A cysteine, perched on a loop between two strands, is the landmark of this binding site on ethanolamine utilisation protein EutQ from Roseobacteraceae. The binder is a 64-residue minibinder.

The target sequence, possibly a single domain of the protein: MTMRIVTFLNDGNGGTKLGYKPVELHGPENFLSGTSLMMSDSYPCKRYFFSEIPPGYSSSKDFSSRRQLCVLLSGEIELTSSTGDVQNFVAGNVILLEDVDYERPGRTIRITSEYAARVLAIQLD

The starting binder: MPDFEIVVDGDTYTVTGDDPDIEYLAFPVNVEDDDDPDYVPFVVLKIPKSGSISAQLVAAKRRR

Predicted structure:
Amino acid sequence: MTMRIVTFLNDGNGGTKLGYKPVELHGPENFLSGTSLMMSDSYPCKRYFFSEIPPGYSSSKDFSSRRQLCVLLSGEIELTSSTGDVQNFVAGNVILLEDVDYERPGRTIRITSEYAARVLAIQLD
Amino acid sequence: MPDFEIVVDGDTYTVTGDDPDIEYLAFPVNVEDDDDPDYVPFVVLKIPKSGSISAQLVAAKRRR
């Protein structure tokens, strides 16, 4: 089983572009009692944290200092790459940020919901 | 309550960690181009009492 994760990558010109990362899941496994699971490899993480971004927030200087897997827990976000690709995200969407070598401004972020966006950030390194 | 419960589209999925020395946090997610509608994806954080945190993408079989 393969899942495709939306990712933002460096575009080779100091900016960002939209992409997809395939993640292989293996199994089924029953170590989580009573449920048949397919699972990816385990990813070591340095830290995780939660953040809240107020409604109406907008910035053309959004950046990632570290590779991170982000889960949108609530709210709606619009991201725009340096190449002009626009992607909208809603609660439950997963984003892999790998554009760590970009120059500012890298991405544009805009909170599009009437309530704050809450994000779980899992920093892979 | 069970170790943790995940509610997706009104359905409840119970996920129980097997290692008592690890805390499991599960977050239901949606992924691009879902290959198998019989499975529900989520992200699991594994937080041991000592050692490094890890994350895993997991898909549980949907009840039908």
């Amino acid at each position: 089983m393969t899942m495709r994760i939306v990712t933002f990558l460096n575009d080779g010109n100091g900016g960002t572009k939209l992409g997809y990362k395939p993640v292989e899941l293996h199994g089924p496994e029953n170590f989580l009692s009573g449920t048949s699971l397919m699972m990816s490899d385990s990813y070591p993480c340095k830290r995780y944290f939660f953040s809240e971004i107020p409604p109406g927030y907008s910035s053309s200087k959004d950046f990632s200092s570290r590779r991170q897997l982000c889960v949108l827990l609530s709210g709606e976000i619009e991201l725009t790459s340096s190449t002009g690709d626009v992607q909208n995200f809603v609660a439950g969407n997963v984003i892999l940020l790998e554009d760590v070598d970009y120059e500012r401004p890298g991405r544009t972020i805009r909170i599009t919901s009437e309530y704050a966006a809450r994000v779980l950030a899992i920093q892979l390194d | 309550m069970p170790d943790f419960e995940i509610v997706v589209d009104g359905d409840t999925y119970t996920v129980t960690g097997d290692d008592p020395d690890i805390e499991y946090l599960a977050f239901p997610v949606n992924v691009e181009d879902d290959d198998d509608p019989d499975y529900v994806p989520f992200v699991v954080l594994k937080i041991p009492k000592s050692g490094s945190i890890s994350a895993q993408l997991v898909a549980a079989k949907r009840r039908r």

All structures and binding outcomes here are computed, and none has been checked by experiment.

The binder's fifth strand and its flanking loop form backbone hydrogen bonds along the target from S36 to that cysteine, C45. Its third and fourth strands lay side chains on the target's hydrophobic strand residues. Each mutant is made from the best design so far, the baseline, and compared with it.

## V to F at position 15

With V to F at position 15, predicted binding stays about level. On the binder's second strand, valine rests against target L32, whereas phenylalanine meets target L37. Binder A59 also picks up target M1. Trading one leucine for another seems to bring little, and the baseline keeps V15.

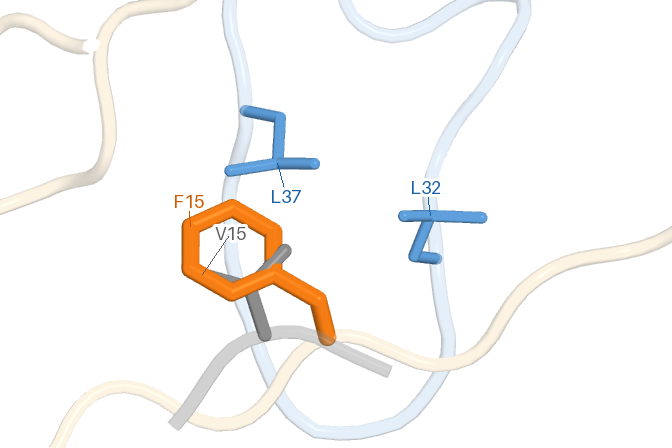
V to F at position 15, with the old side chain in gray, the new one in orange and target L32 and L37 in blue. Dashes in these pictures mark polar contacts in a single prediction; the description keeps to bonds found in a majority of the models.

## A to T at position 60

If we change A to T at position 60, binding is likely to be comparable. This fifth-strand alanine only grazes target T35, S36 and L37. Threonine hydrogen bonds to the backbone of target S36, and binder A59 gains target M1, but binder K61 loses its own backbone bond to target S36. The effects may cancel, and A60 stays.

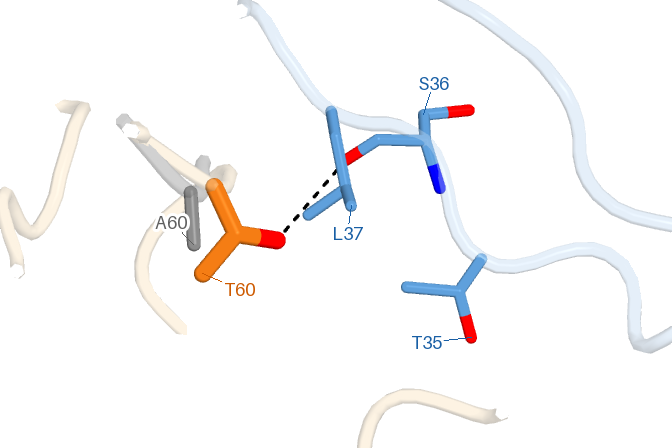
A to T at position 60, beside target T35, S36 and L37.

## D to F at position 18

Against the baseline, the mutant with D to F at position 18 roughly ties on predicted affinity. The loop aspartate lies against target F31. A ring might seem a natural partner for another ring, yet the phenylalanine finds no lasting contact. We keep D18, though its contact appears dispensable.

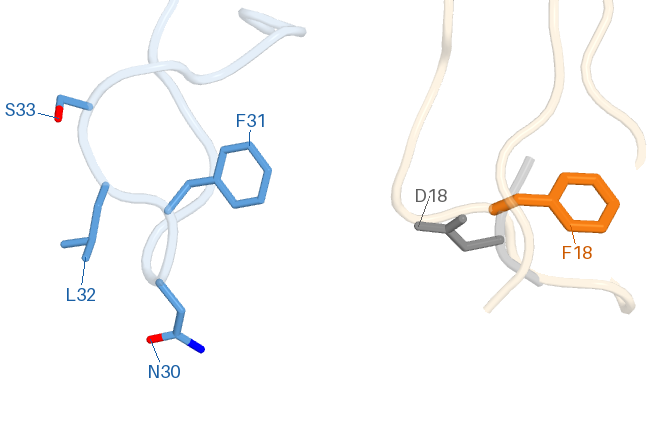
D to F at position 18, with target N30, F31, L32 and S33.

## G to N at position 17

It seems that G to N at position 17 is inconsequential for predicted binding. The second-strand glycine just brushes target L32, and asparagine finds no steady partner for its amide. Binder K46 loses its hydrogen bond to target S42 and binder Q56 leaves target M39, at little apparent cost. The baseline is unchanged.

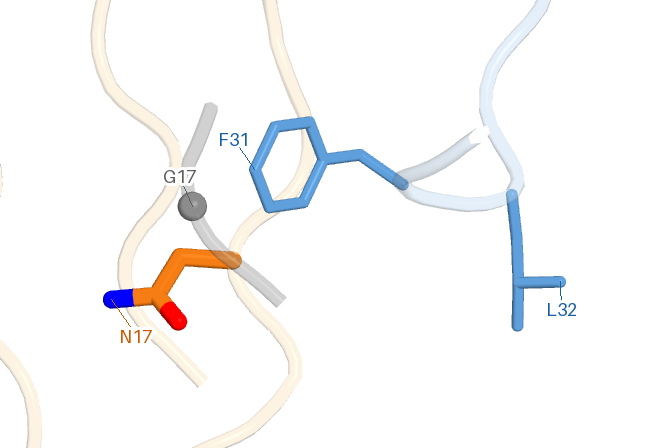
G to N at position 17, near target F31 and L32.

## L to I at position 57

Here is the prediction for L to I at position 57: binding is flat. On the fifth strand, leucine touches target I5 and V23 while its backbone bonds to target S40. Isoleucine keeps the backbone bonding and target V23 but loses target I5. Rearranging the same hydrophobic volume appears to offer nothing, so the mutation is dropped.

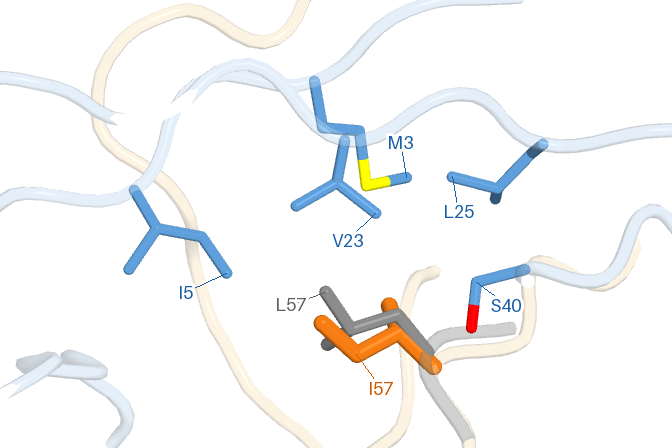
L to I at position 57, among target M3, I5, V23, L25 and S40.

## L to F at position 57

With L to F at position 57, the complex is predicted to form far more readily. Phenylalanine retains leucine's contacts with target I5, V23 and S40 and extends to target M3, Y43, L69 and V94. Elsewhere, binder P2 settles against target E29, F31 and M39, while binder K46 loses its bond to target S42.

The likely reason is that the ring fills a hydrophobic pocket too roomy for leucine or isoleucine. This mutant becomes the baseline, and F57 is carried forward.

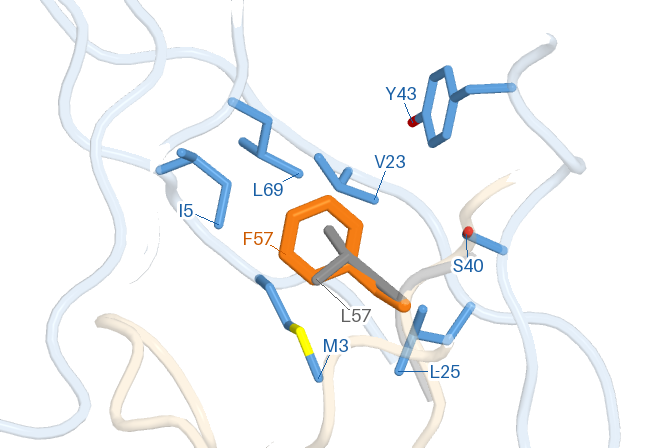
L to F at position 57, among target M3, I5, V23, L25, S40, Y43 and L69.

## P to K at position 2

Given P to K at position 2, predicted binding drops sharply. The loop proline sits against target E29, F31 and M39, but lysine holds on to nothing, not even the oppositely charged target E29. Binder F4 also loses target M39, and binder E5 loses target F31 and S33, although binder K46 regains target S42. Compact, rigid proline may help seat the whole beginning of the chain. P2 stays.

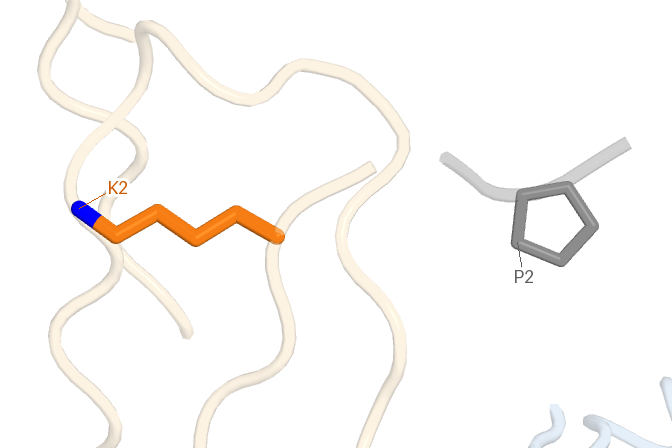
P to K at position 2, with the old binder laid onto the new pose and no target residue close enough to draw.

## S to V at position 54

If S to V at position 54 is made, binding is expected to be much the same. At the start of the fifth strand, serine's hydrogen bond to target S42 gives way to valine's packing against that residue, and binder Y39 slips off target S36. Either kind of contact seems to serve, and the baseline retains serine.

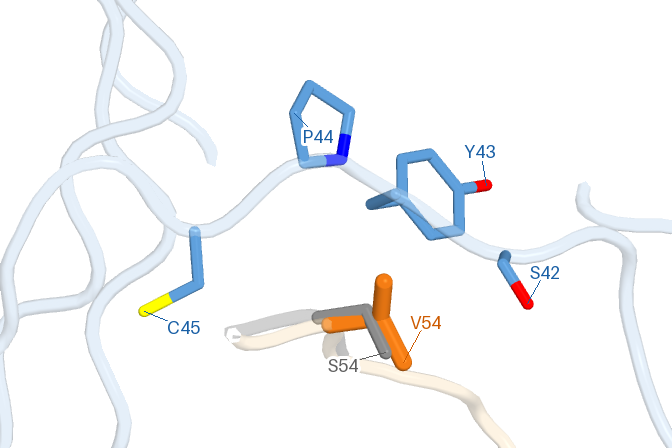
S to V at position 54, alongside target S42, Y43, P44 and C45.

## E to P at position 5

Against the baseline, E to P at position 5 loses on predicted affinity. This first-strand glutamate leans on target F31 and hydrogen bonds to target S33 and T35. Proline makes no stable contact, and binder Y39 switches from packing to hydrogen bonding at target S36. Proline has no polar side chain and fits poorly in strands, either of which could explain the loss. We keep E5.

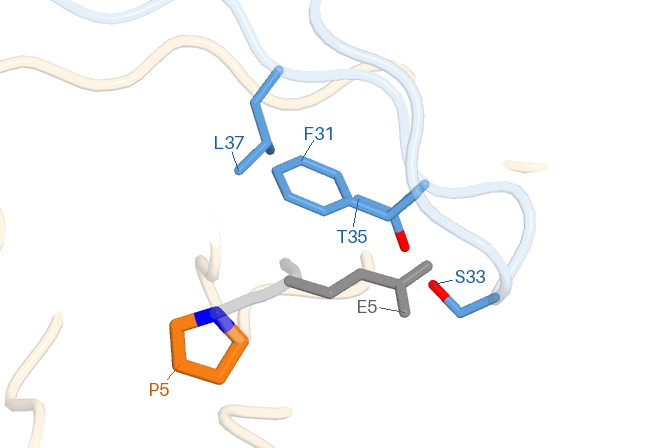
E to P at position 5, with target F31, S33, T35 and L37.

## R to S at position 63

Placed in the baseline, R to S at position 63 seems to make little difference to modelled binding. Arginine reaches from the binder's tail to hydrogen bond with the backbone of target S33, whereas the short serine has no regular partner. A bond from a presumably mobile chain end may be worth little. The mutation is not adopted.

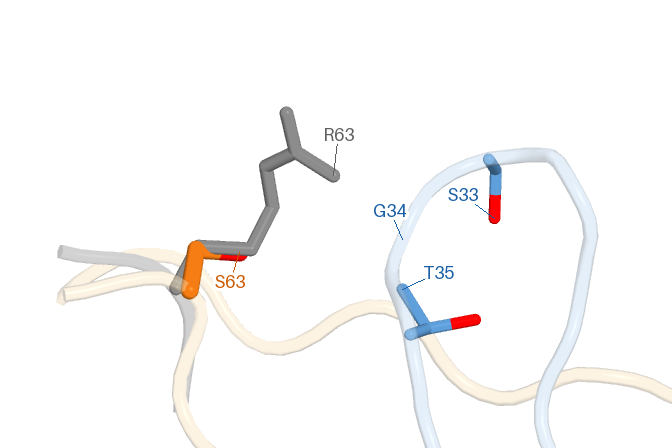
R to S at position 63, near target S33, G34 and T35.

## V to M at position 58

The call for V to M at position 58 is that predicted binding is down. Both residues touch target L37 and M39 from the fifth strand, so their own partners do not explain it. Binder P2, however, leaves target E29, F31 and M39, while binder V15, D35 and D36 gain target L37, T2 and M1, respectively. The longer methionine may disturb the patch where the binder's N-terminus rests. V58 remains.

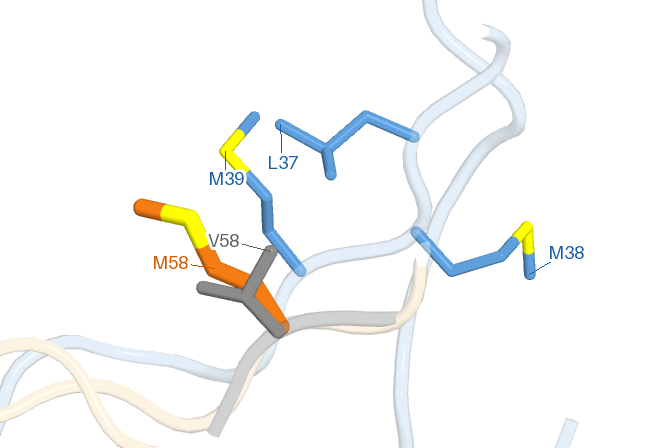
V to M at position 58, beside target L37, M38 and M39.

## V to I at position 43

After V to I at position 43, the complex is predicted to form far less readily. On the fourth strand, valine contacts target V71, while isoleucine contacts target I122 instead. Binder P2 again loses its patch, and binder K46 regains its bond to target S42. Such a large cost for one added carbon suggests a tight space, where extra bulk shifts the binder. Valine stays.

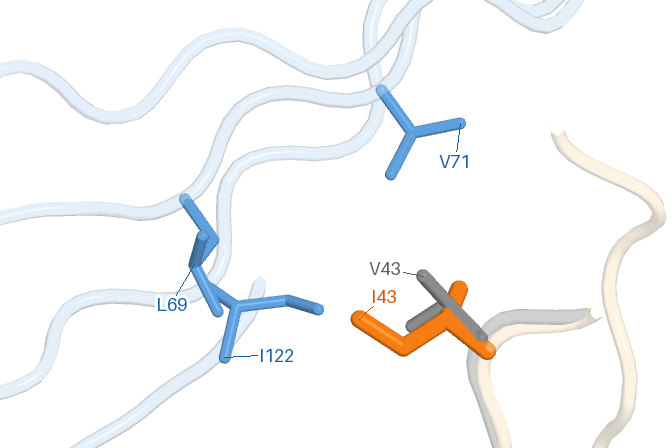
V to I at position 43, with target L69, V71 and I122.

## L to T at position 45

Given L to T at position 45, computed binding falls steeply. The fourth-strand leucine nestles among target Y48, L120 and I122. The mutant cannot be placed reliably on the target, so its contacts are unknown. A shorter, partly polar threonine is plausibly a poor cover for this hydrophobic surface, and we keep L45.

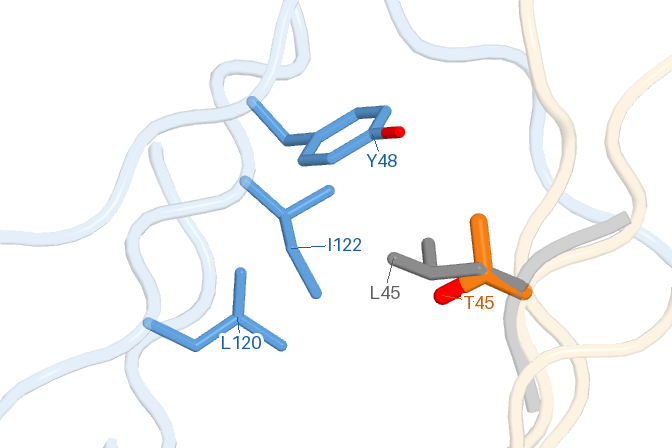
L to T at position 45, with target Y48, L120 and I122.

## Y to F at position 39

If we make Y to F at position 39, predicted binding is comparable. Either ring lies against target M1, S36 and M38 from the fourth strand. This mutation removes only the hydroxyl, which therefore seems to contribute little. The baseline keeps its tyrosine.

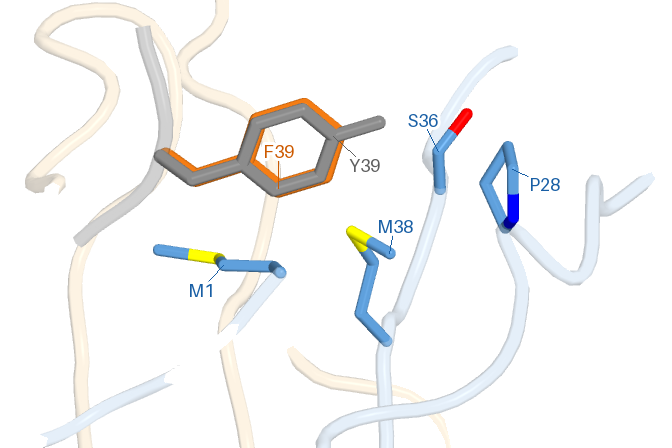
Y to F at position 39, among target M1, P28, S36 and M38.

## L to K at position 25

Compared with the baseline, L to K at position 25 loses on modelled affinity. Both side chains merely skim target Y48 from the third strand, so direct contact offers no explanation. Binder P2 comes off its patch, while binder D35 gains target T2 and binder K46 bonds to target S42. Perhaps the charge unsettles the binder's own packing. L25 is retained.

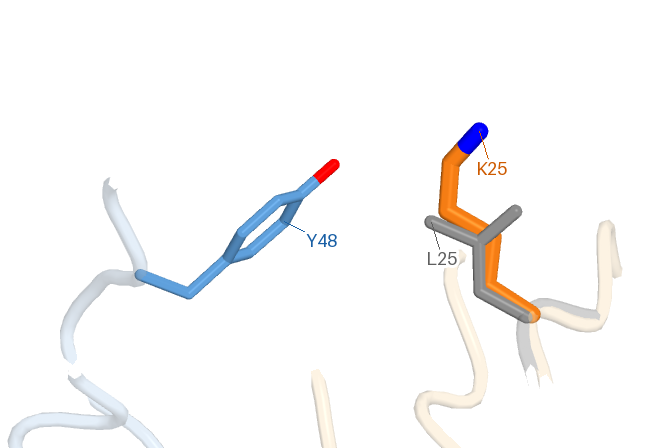
L to K at position 25, near target Y48.

## V to Y at position 29

It appears that V to Y at position 29 is unfavorable to predicted binding. The loop valine touches target V71 and V94; tyrosine keeps the latter and exchanges the former for target M3 and G92. Nearby, binder N30 and E32 lose hydrogen bonds to the backbones of target A91 and R4, respectively, and binder Y39 leaves target S36. The bulky ring probably pushes the loop out of position, so V29 stays.

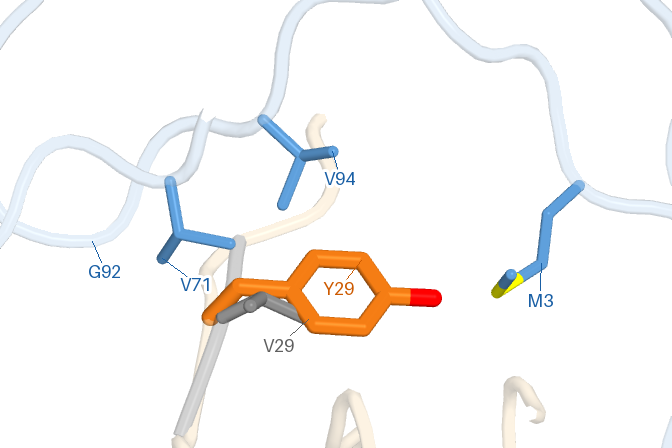
V to Y at position 29, among target M3, V71, G92 and V94.

## F to Q at position 4

For F to Q at position 4, the prediction is that binding is down. The first-strand phenylalanine covers target L37 and M39, whereas glutamine has no persistent contact. Binder P2 detaches too, and new contacts from binder V15, E32 and K46 to target L32, V6 and S42 do not make up the difference. A polar amide seems ill suited to this greasy patch. We keep F4.

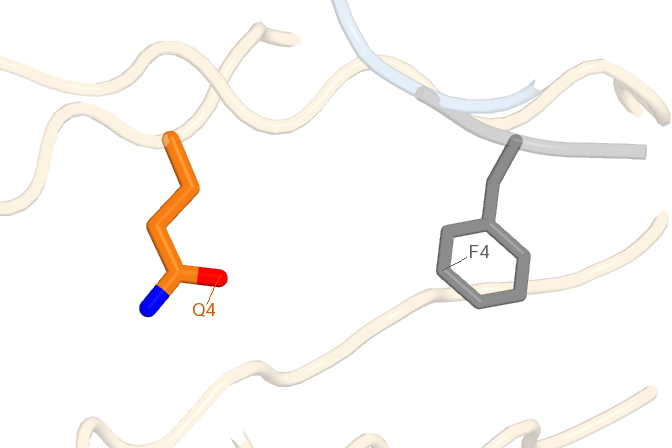
F to Q at position 4, with the old binder superimposed on the new pose and no target residue near enough to show.

## A to L at position 55

With A to L at position 55, the complex is expected to form more readily. This fifth-strand alanine has a backbone hydrogen bond to target Y43 and touches target I122. Leucine preserves these and adds packing against target Y43, C45 and L69. Around it, binder V43 gains target L69, binder I53 trades target Y48 for K46, and binder F57 trades packing on target V94 for S40.

Leucine probably fills hydrophobic space that alanine leaves empty. This mutant, carrying L55 and F57, becomes the baseline.

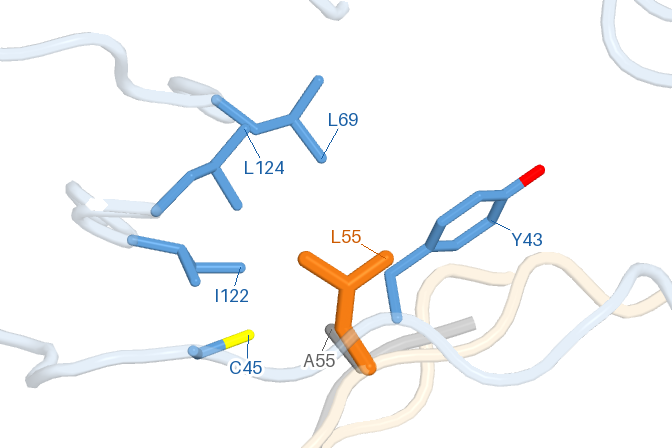
A to L at position 55, among target Y43, C45, L69, I122 and L124.

## L to E at position 55

Given L to E at position 55, predicted binding drops greatly. Glutamate keeps the backbone bond to target Y43 and touches target C45, I122 and L124, but gives up packing against target Y43 and L69. Binder I53 regains target Y48, while binder F4, E5 and I6 lose target M39, T35 and L37, respectively. Taken with alanine, this suggests that the position needs nonpolar bulk, since burying a carboxylate is costly. L55 stays.

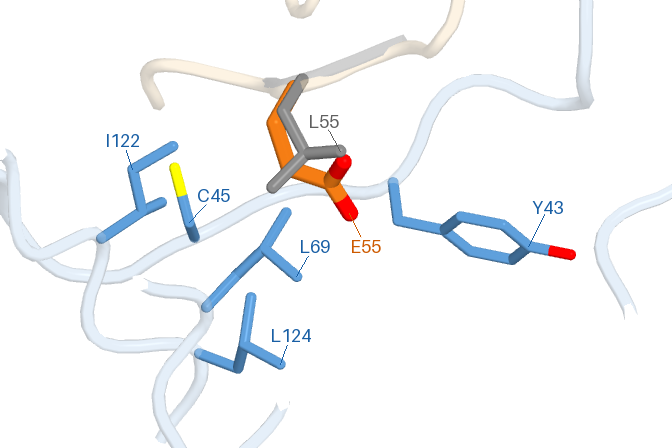
L to E at position 55, among target Y43, C45, L69, I122 and L124.

## What this target wants

The best design combines L to F at position 57 with A to L at position 55. It is predicted to bind far better than the start, with a confidently modelled interface.

Its sequence: MPDFEIVVDGDTYTVTGDDPDIEYLAFPVNVEDDDDPDYVPFVVLKIPKSGSISLQFVAAKRRR

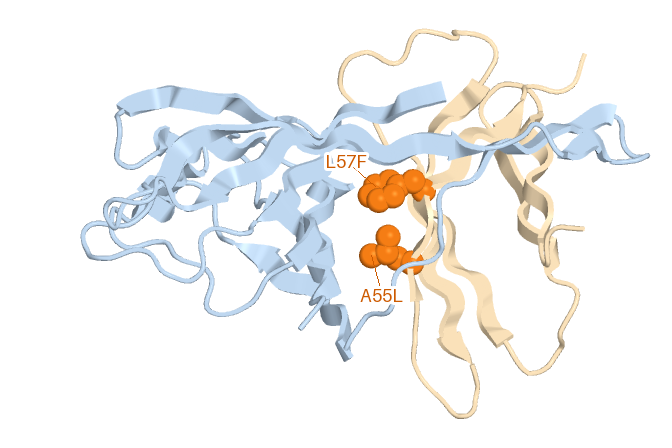
The whole final complex, with the target in pale blue, the binder in pale orange and the changed side chains, L55 and F57, as orange spheres.

The predictions favor a binder strand that pairs with the target backbone between S36 and C45 and fills the adjacent hydrophobic space. That means an aromatic ring at binder position 57, reaching target M3, I5, V23, Y43 and L69, and a leucine-sized nonpolar residue at position 55, beside target C45 and I122. They also favor leucine at binder position 45, against target Y48, L120 and I122.

At the binder's N-terminus, the preferred residues are P2 and F4 for packing around target F31, L37 and M39, and E5 for hydrogen bonds to target S33 and T35. Several mutants with weaker predicted binding lose the P2 contacts, even when the mutation is far away in sequence.

The changes to avoid, by these predictions, are enlarging the valines at binder positions 29, 43 and 58, putting polar or charged residues at 2, 4, 25, 45 and 55, and placing proline at 5. Binder positions 15, 17, 18, 39, 54, 60 and 63 accept the mutations tried with little predicted gain or loss.